Biochemist: The target is the ribosomal protein S18 acetylase RimI-like enzyme.

Target sequence: MLTSHTYKIRASEMKDANQLMELDMLVWDACNSPAPMQWRSRQQYLQYCPPGSQLIAVQEDRVCGYVGFHPPTGMPVNRHVYEIHIAVHPEYRRSGVATALMRAMKQYAMEQGIQKLRLRVLSSNPGAVAFYEQCGFITEGRLVSEFRIGGRDVDDILMAYFLET

Starting minibinder: MSEQEKFFQMLKDAIKKGDKEEYKKILREFKKRYKSESDLDKAFMAVKDVASPEMLEIMLDVFDE

Backbone model:
Amino acid sequence: MLTSHTYKIRASEMKDANQLMELDMLVWDACNSPAPMQWRSRQQYLQYCPPGSQLIAVQEDRVCGYVGFHPPTGMPVNRHVYEIHIAVHPEYRRSGVATALMRAMKQYAMEQGIQKLRLRVLSSNPGAVAFYEQCGFITEGRLVSEFRIGGRDVDDILMAYFLET
Amino acid sequence: MSEQEKFFQMLKDAIKKGDKEEYKKILREFKKRYKSESDLDKAFMAVKDVASPEMLEIMLDVFDE
Repeated sequence: MLTSHTYKIRASEMKDANQLMELDMLVWDACNSPAPMQWRSRQQYLQYCPPGSQLIAVQEDRVCGYVGFHPPTGMPVNRHVYEIHIAVHPEYRRSGVATALMRAMKQYAMEQGIQKLRLRVLSSNPGAVAFYEQCGFITEGRLVSEFRIGGRDVDDILMAYFLET
Repeated sequence: MSEQEKFFQMLKDAIKKGDKEEYKKILREFKKRYKSESDLDKAFMAVKDVASPEMLEIMLDVFDE
């Protein structure tokens, strides 16, 4: 068994943009996102996802996954909250990448004074719901029939994790 | 003001004027002096909120040279 440190986790840099754009196009589909992610240019991507806006898992210069994070709004009153989303390259699923990214996200968030992580997950993606529950997230809301995807109604499940102070 | 911060102000001034040739000149001098990925990222972060999409594309093209 290799050591648990087969991945390096670091903040995203401008040089990672092409791999991250490719990963987004590969990972986000109708089962886990209301709309497919399409990036038209590296410049467009970097305006939405600037350097440092993600933690990425890297193995031998290959991006294996990321956790993106941002304040939910521009308002000071919820600056203690990050909204997050995780993507793992299909070839690295079931290899601990998502768990490692979530652990790093929690540690980074604590260092930044963040007290709550929140996320949205489609009811059509029960595997992700189960993963987040195993990470200690609880469901705090459900927007019933919020989306219609492929002719079927899908709920938007709101989940949260509360960090120690 | 640090030398790096002076570069960032010069970039912002060129953006405000719409002076693409001066902007490219400043970017090339910055890249020549500061080659690390961290420094290039800082330049992007310094101008991303005031530069047009075209000016940001120019920055990325110069950094790729």

Structural biologist: All structures and outcomes here are computed predictions, not experimental measurements.

Biochemist: What does Tyr34Phe do to the binder?

Structural biologist: Predicted binding is essentially unchanged. This loop position makes no steady contact with the target, with or without the hydroxyl. The starting sequence remains the working design.

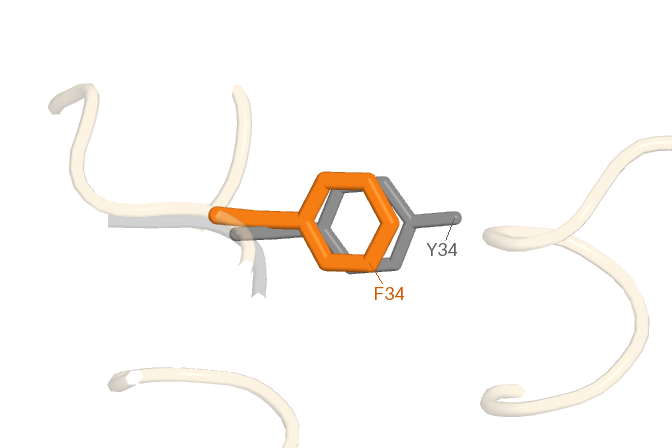
Tyr34Phe, with the old side chain gray and the new one orange; target residues, blue in other close-ups, are too distant to appear. Dashes in these pictures mark polar contacts in a single prediction; the text goes by what most predictions agree on, which may be fewer bonds.

Biochemist: And Asp41Asn, in helix 3?

Structural biologist: It is predicted to weaken binding. Asp41 rests against the target's Glu13 and Pro51 and hydrogen-bonds to the backbone of its Met14, whereas the asparagine variant cannot be placed reliably. A charged carboxylate may be the better partner for that backbone. Asp41 stays.

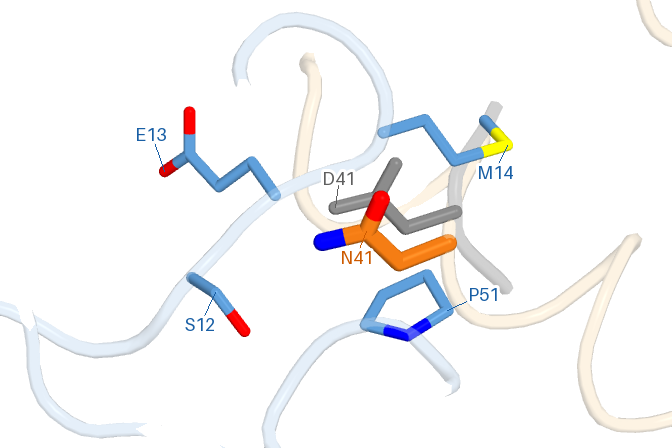
Asp41Asn beside target Ser12, Glu13, Met14 and Pro51.

Biochemist: What about Leu60Tyr, in helix 4?

Structural biologist: The predicted effect is strongly negative. Leu60 nestles among target Met14, Arg42, Gln43 and Leu46. Tyrosine gives no dependable binding arrangement, perhaps because its ring and polar hydroxyl fit poorly there, so leucine is kept.

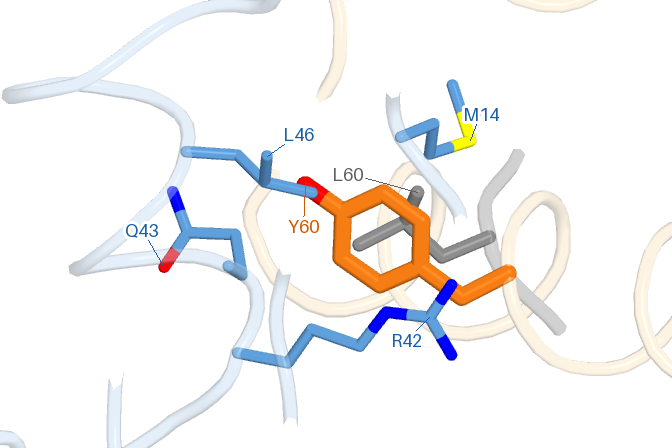
Leu60Tyr among target Met14, Arg42, Gln43 and Leu46.

Biochemist: How does Asp41Val + Leu56His + Leu60Trp fare?

Structural biologist: It is predicted to bind far more weakly and is dropped. Valine cannot make Asp41's hydrogen bond, histidine replaces a helix 4 leucine touching target Gln47, and tryptophan is much bulkier than Leu60. Any of these could matter, and the new contacts are uncertain.

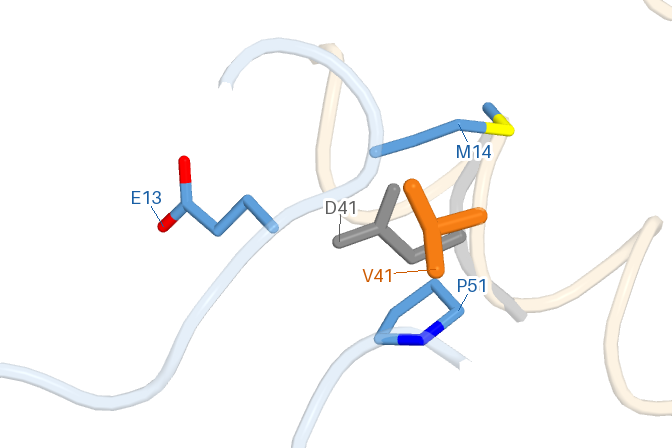
Asp41Val, overlaid on the earlier design's pose, with target Glu13, Met14 and Pro51.

Biochemist: What comes of Lys48Glu + Leu56Gly?

Structural biologist: This step is predicted to weaken binding greatly, so the working design stands. Lys48, in helix 3, lies against target Pro50, and Leu56 against target Gln47, but the variant has no reliable placement. Glycine removes a side chain and may loosen the helix, though its effect cannot be separated from the charge reversal.

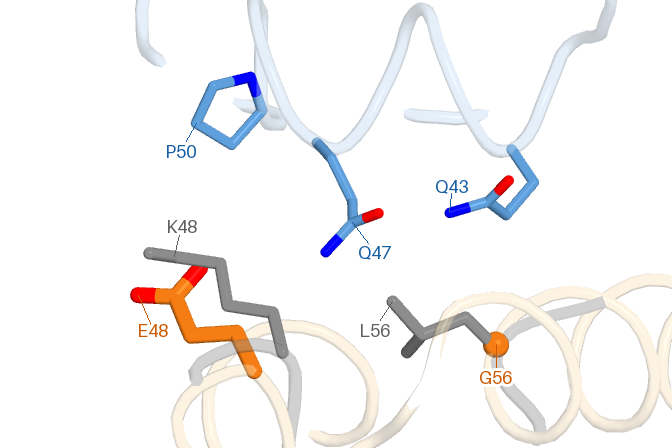
Lys48Glu + Leu56Gly, overlaid on the earlier design's pose, with target Gln43, Gln47 and Pro50.

Biochemist: And Lys48Leu?

Structural biologist: That variant is predicted to bind more tightly and becomes the working design. Leucine keeps the contact with target Pro50 and also reaches Gln47. A branched hydrocarbon plausibly suits the proline ring and glutamine's methylenes better than a flexible, charged lysine does. Elsewhere, binder Glu37 gains a salt bridge to target Lys15, which may contribute.

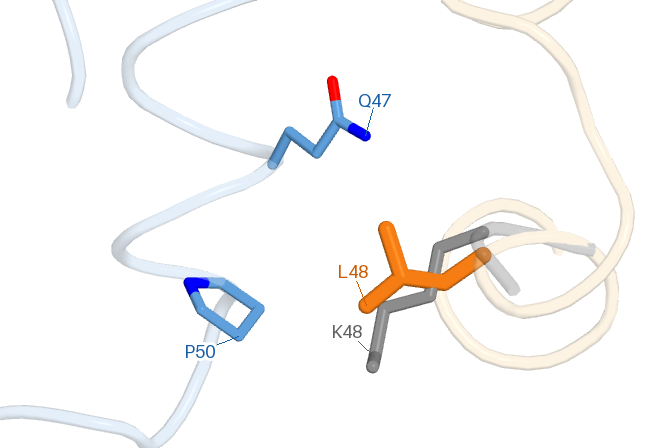
Lys48Leu beside target Gln47 and Pro50.

Biochemist: What happens with Lys17Ala + Glu37His + Phe44Trp?

Structural biologist: The predicted effect is positive, and all three changes carry forward. In helix 3, Trp44 retains phenylalanine's contacts with target Met14, Leu46 and Pro51 and adds Gln43. It also hydrogen-bonds to the Leu46 backbone, which phenylalanine, lacking a ring NH, cannot do.

In the same helix, His37 still touches target Lys15, giving up the salt bridge but removing a negative charge near target Glu13. Position 17, in helix 1, has no steady contact either way, and binder Leu60 loses touch with target Met14. Tryptophan is an appealing explanation, but this step does not isolate it.

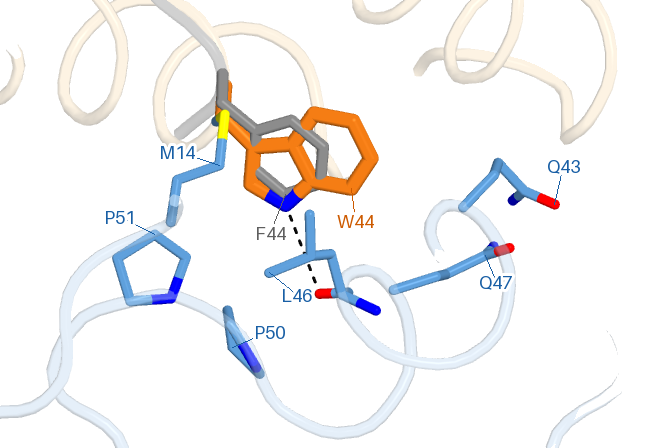
Phe44Trp with target Met14, Gln43, Leu46, Gln47, Pro50 and Pro51.

Biochemist: What does Leu60Gln do?

Structural biologist: It is predicted to weaken binding sharply and is set aside. Leu60 now sits against target Arg42, Gln43 and Leu46, while glutamine leaves the complex poorly defined. An amide is probably a poor match for Leu46 and the hydrocarbon portions of its neighbours.

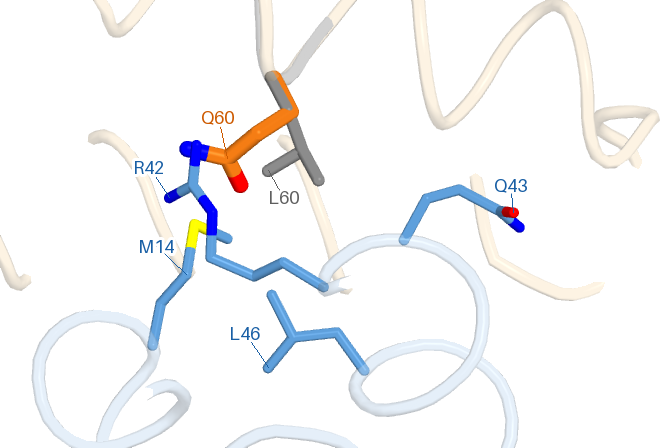
Leu60Gln, overlaid on the earlier design's pose, with target Met14, Arg42, Gln43 and Leu46.

Biochemist: How about Leu48Phe + Leu60Phe + Phe63Ile?

Structural biologist: The predicted effect is large and negative, so none is kept. Both interface leucines become rigid rings, while Phe63, in helix 4, only grazes target Met14 beforehand. Crowding is possible, but without a trustworthy structure the cause stays open.

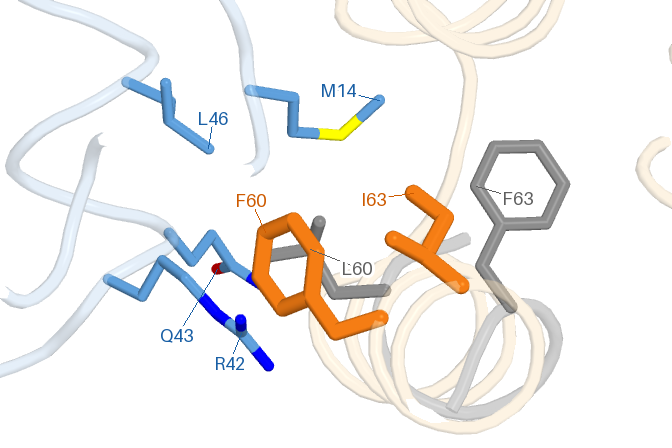
Leu60Phe + Phe63Ile near target Met14, Arg42, Gln43 and Leu46.

Biochemist: And Asp64Gln, near the end of helix 4?

Structural biologist: That design is predicted to bind much more weakly. Asp64 forms a salt bridge with target Arg42, which neutral glutamine merely brushes. This suggests that the charge pairing matters, and aspartate stays.

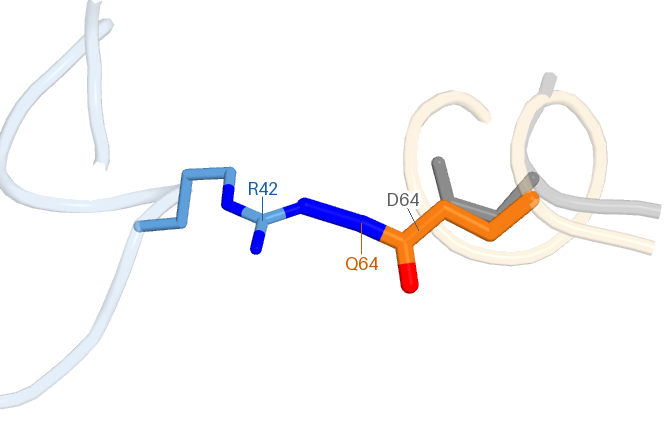
Asp64Gln beside target Arg42.

Biochemist: What follows from Leu40Phe + Leu48Ile + Leu56Met?

Structural biologist: The predicted effect is about neutral, leaving the working design as it is. Position 40, in helix 3, only skims target Met14 with either residue. Ile48 keeps target Gln47 but loses Pro50, and Met56 keeps target Gln43 but loses Gln47. New contacts from binder Leu60 to target Met14 and binder Phe63 to target Lys15 may compensate.

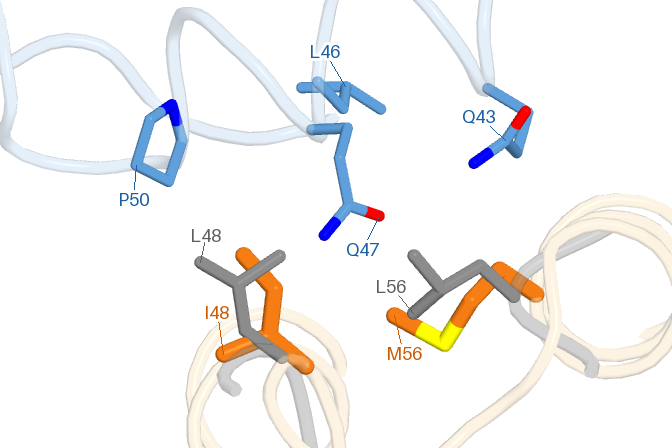
Leu48Ile + Leu56Met with target Gln43, Leu46, Gln47 and Pro50.

Biochemist: What about Leu56Phe?

Structural biologist: It is predicted to weaken binding severely, so Leu56 remains. Leucine lies against target Gln43 and Gln47, whereas the phenylalanine variant finds no convincing fit. Since methionine is tolerated in the previous combination, this site may accommodate a flexible chain more easily than a ring.

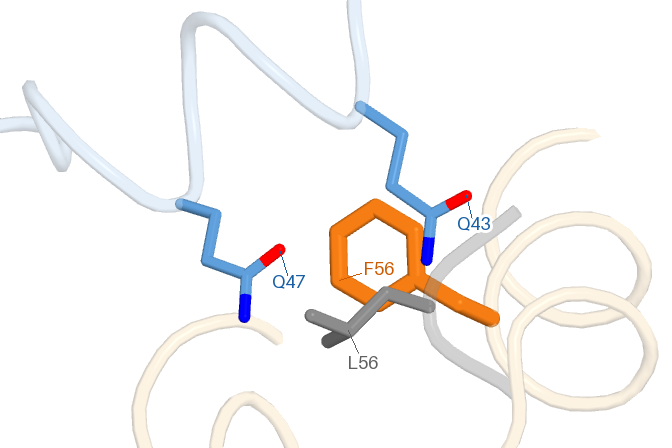
Leu56Phe beside target Gln43 and Gln47.

Biochemist: And Leu48Val?

Structural biologist: The predicted effect is negative, and leucine stays. Valine touches target Gln47 but loses Pro50, although binder Leu60 regains target Met14. The shorter side chain probably covers this patch less well. Losing Pro50 may not be the whole story, as isoleucine also loses it in the neutral combination.

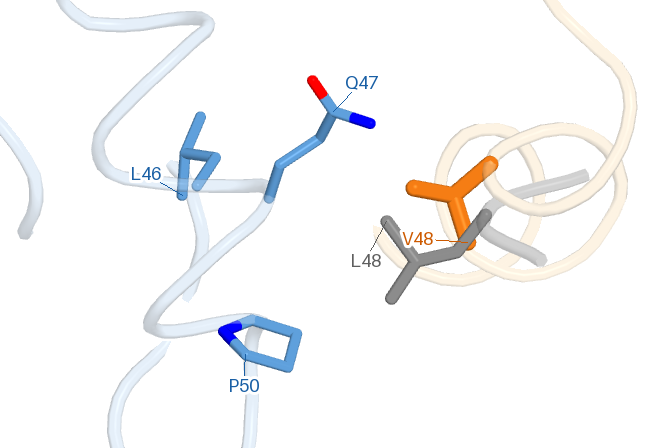
Leu48Val near target Leu46, Gln47 and Pro50.

Biochemist: How does Leu60Ile + Asp64Thr turn out?

Structural biologist: The variant is predicted to bind far more weakly and is discarded. Ile60 keeps leucine's contacts and adds target Met14, while Thr64 trades the Arg42 salt bridge for contact with target Met14 and Lys15. Binder His37 shifts from target Lys15 to a hydrogen bond with Glu13, binder Asp41 leaves that glutamate, and binder Trp44 reaches target Gln47. Added contacts need not mean improvement. The lost salt bridge is a likely cause, given Asp64Gln, but isoleucine may share responsibility.

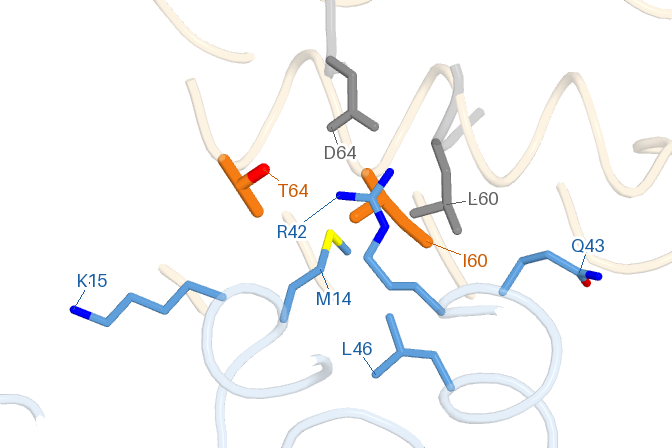
Leu60Ile + Asp64Thr with target Met14, Lys15, Arg42, Gln43 and Leu46.

Biochemist: What does Tyr23Thr + His37Asp + Asp61Glu do?

Structural biologist: Predicted binding stays about level, and the changes are not adopted. Asp37 turns histidine's contact with target Lys15 into a salt bridge but brings a negative charge near target Glu13, so the effects may cancel. Binder Trp44 also loses target Gln43. Positions 23, in helix 2, and 61, in helix 4, make no lasting contact before or after.

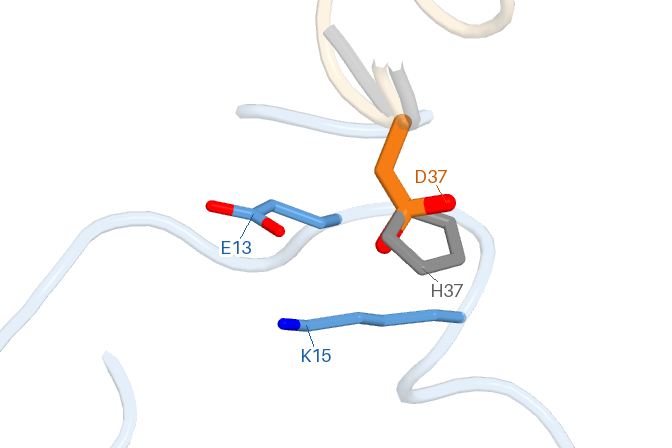
His37Asp beside target Glu13 and Lys15.

Biochemist: And His37Gln + Trp44Phe + Leu48Ile?

Structural biologist: Together they are predicted to weaken binding, so the working design holds. Gln37 touches target Glu13 as well as Lys15. Phe44 loses target Gln43 and the hydrogen bond to the Leu46 backbone, and Ile48 this time keeps target Pro50 but loses Gln47. Binder Leu60 gains target Met14, while binder Leu56 loses target Gln43. This fits a useful role for tryptophan without proving it.

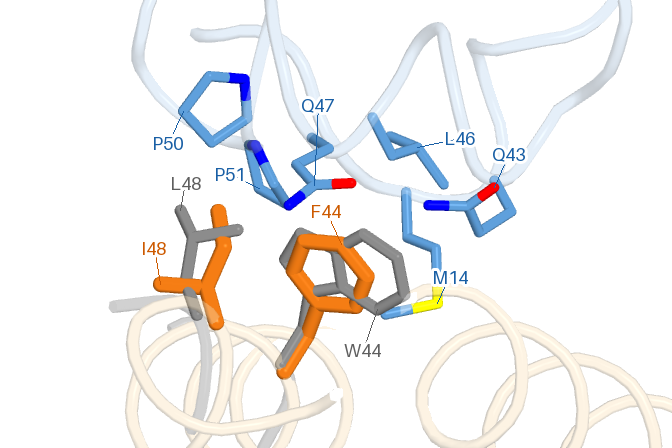
Trp44Phe + Leu48Ile with target Met14, Gln43, Leu46, Gln47, Pro50 and Pro51.

Biochemist: What about Lys35Pro + Met59Val?

Structural biologist: The pair is predicted to strengthen binding and joins the working design. Neither position 35, in a loop, nor 59, in helix 4, steadily touches the target before or after, so contacts do not explain the gain. Proline might stiffen the loop, but that is conjecture.

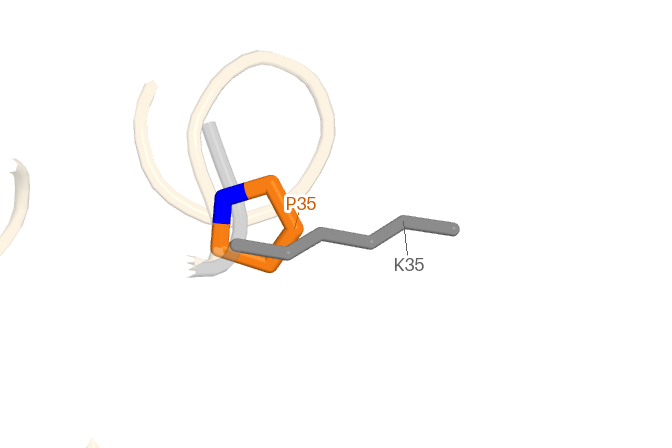
Lys35Pro, with no target residue near enough to be drawn.

Biochemist: Which design is best overall?

Structural biologist: The one carrying Lys17Ala + Lys35Pro + Glu37His + Phe44Trp + Lys48Leu + Met59Val. It is predicted to bind far more tightly than the start, with a confidently modelled interface.

Final sequence: MSEQEKFFQMLKDAIKAGDKEEYKKILREFKKRYPSHSDLDKAWMAVLDVASPEMLEIVLDVFDE

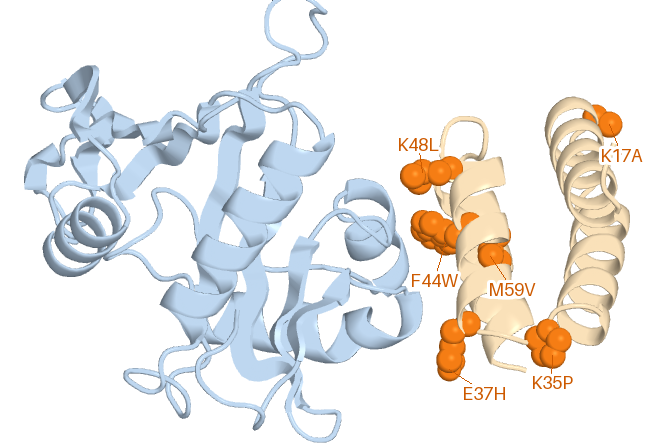
The final complex, with the target pale blue, the binder pale orange and side chains that differ from the start as orange spheres.

Biochemist: So what does this target want from a binder?

Structural biologist: The predictions favor a largely nonpolar face on helices 3 and 4, anchored by well-placed polar groups. On helix 3, that means aspartate at 41 and probably tryptophan at 44, hydrogen-bonding to the target backbone at Met14 and Leu46 respectively, with leucine at 48 spanning target Gln47 and Pro50. On helix 4, they favor leucines at 56 and 60 against the target helix that carries Gln43, and aspartate at 64 paired with target Arg42. Binder Met45, Glu57 and Phe63 also touch the target, but no step isolates their preferences. Position 37 seems more permissive, perhaps because an acid there meets both attraction and repulsion.

The predictions argue against aromatic rings at 56 or 60, a polar side chain at 60, shortening 48 to valine, and giving up the negative charge at 41 or 64.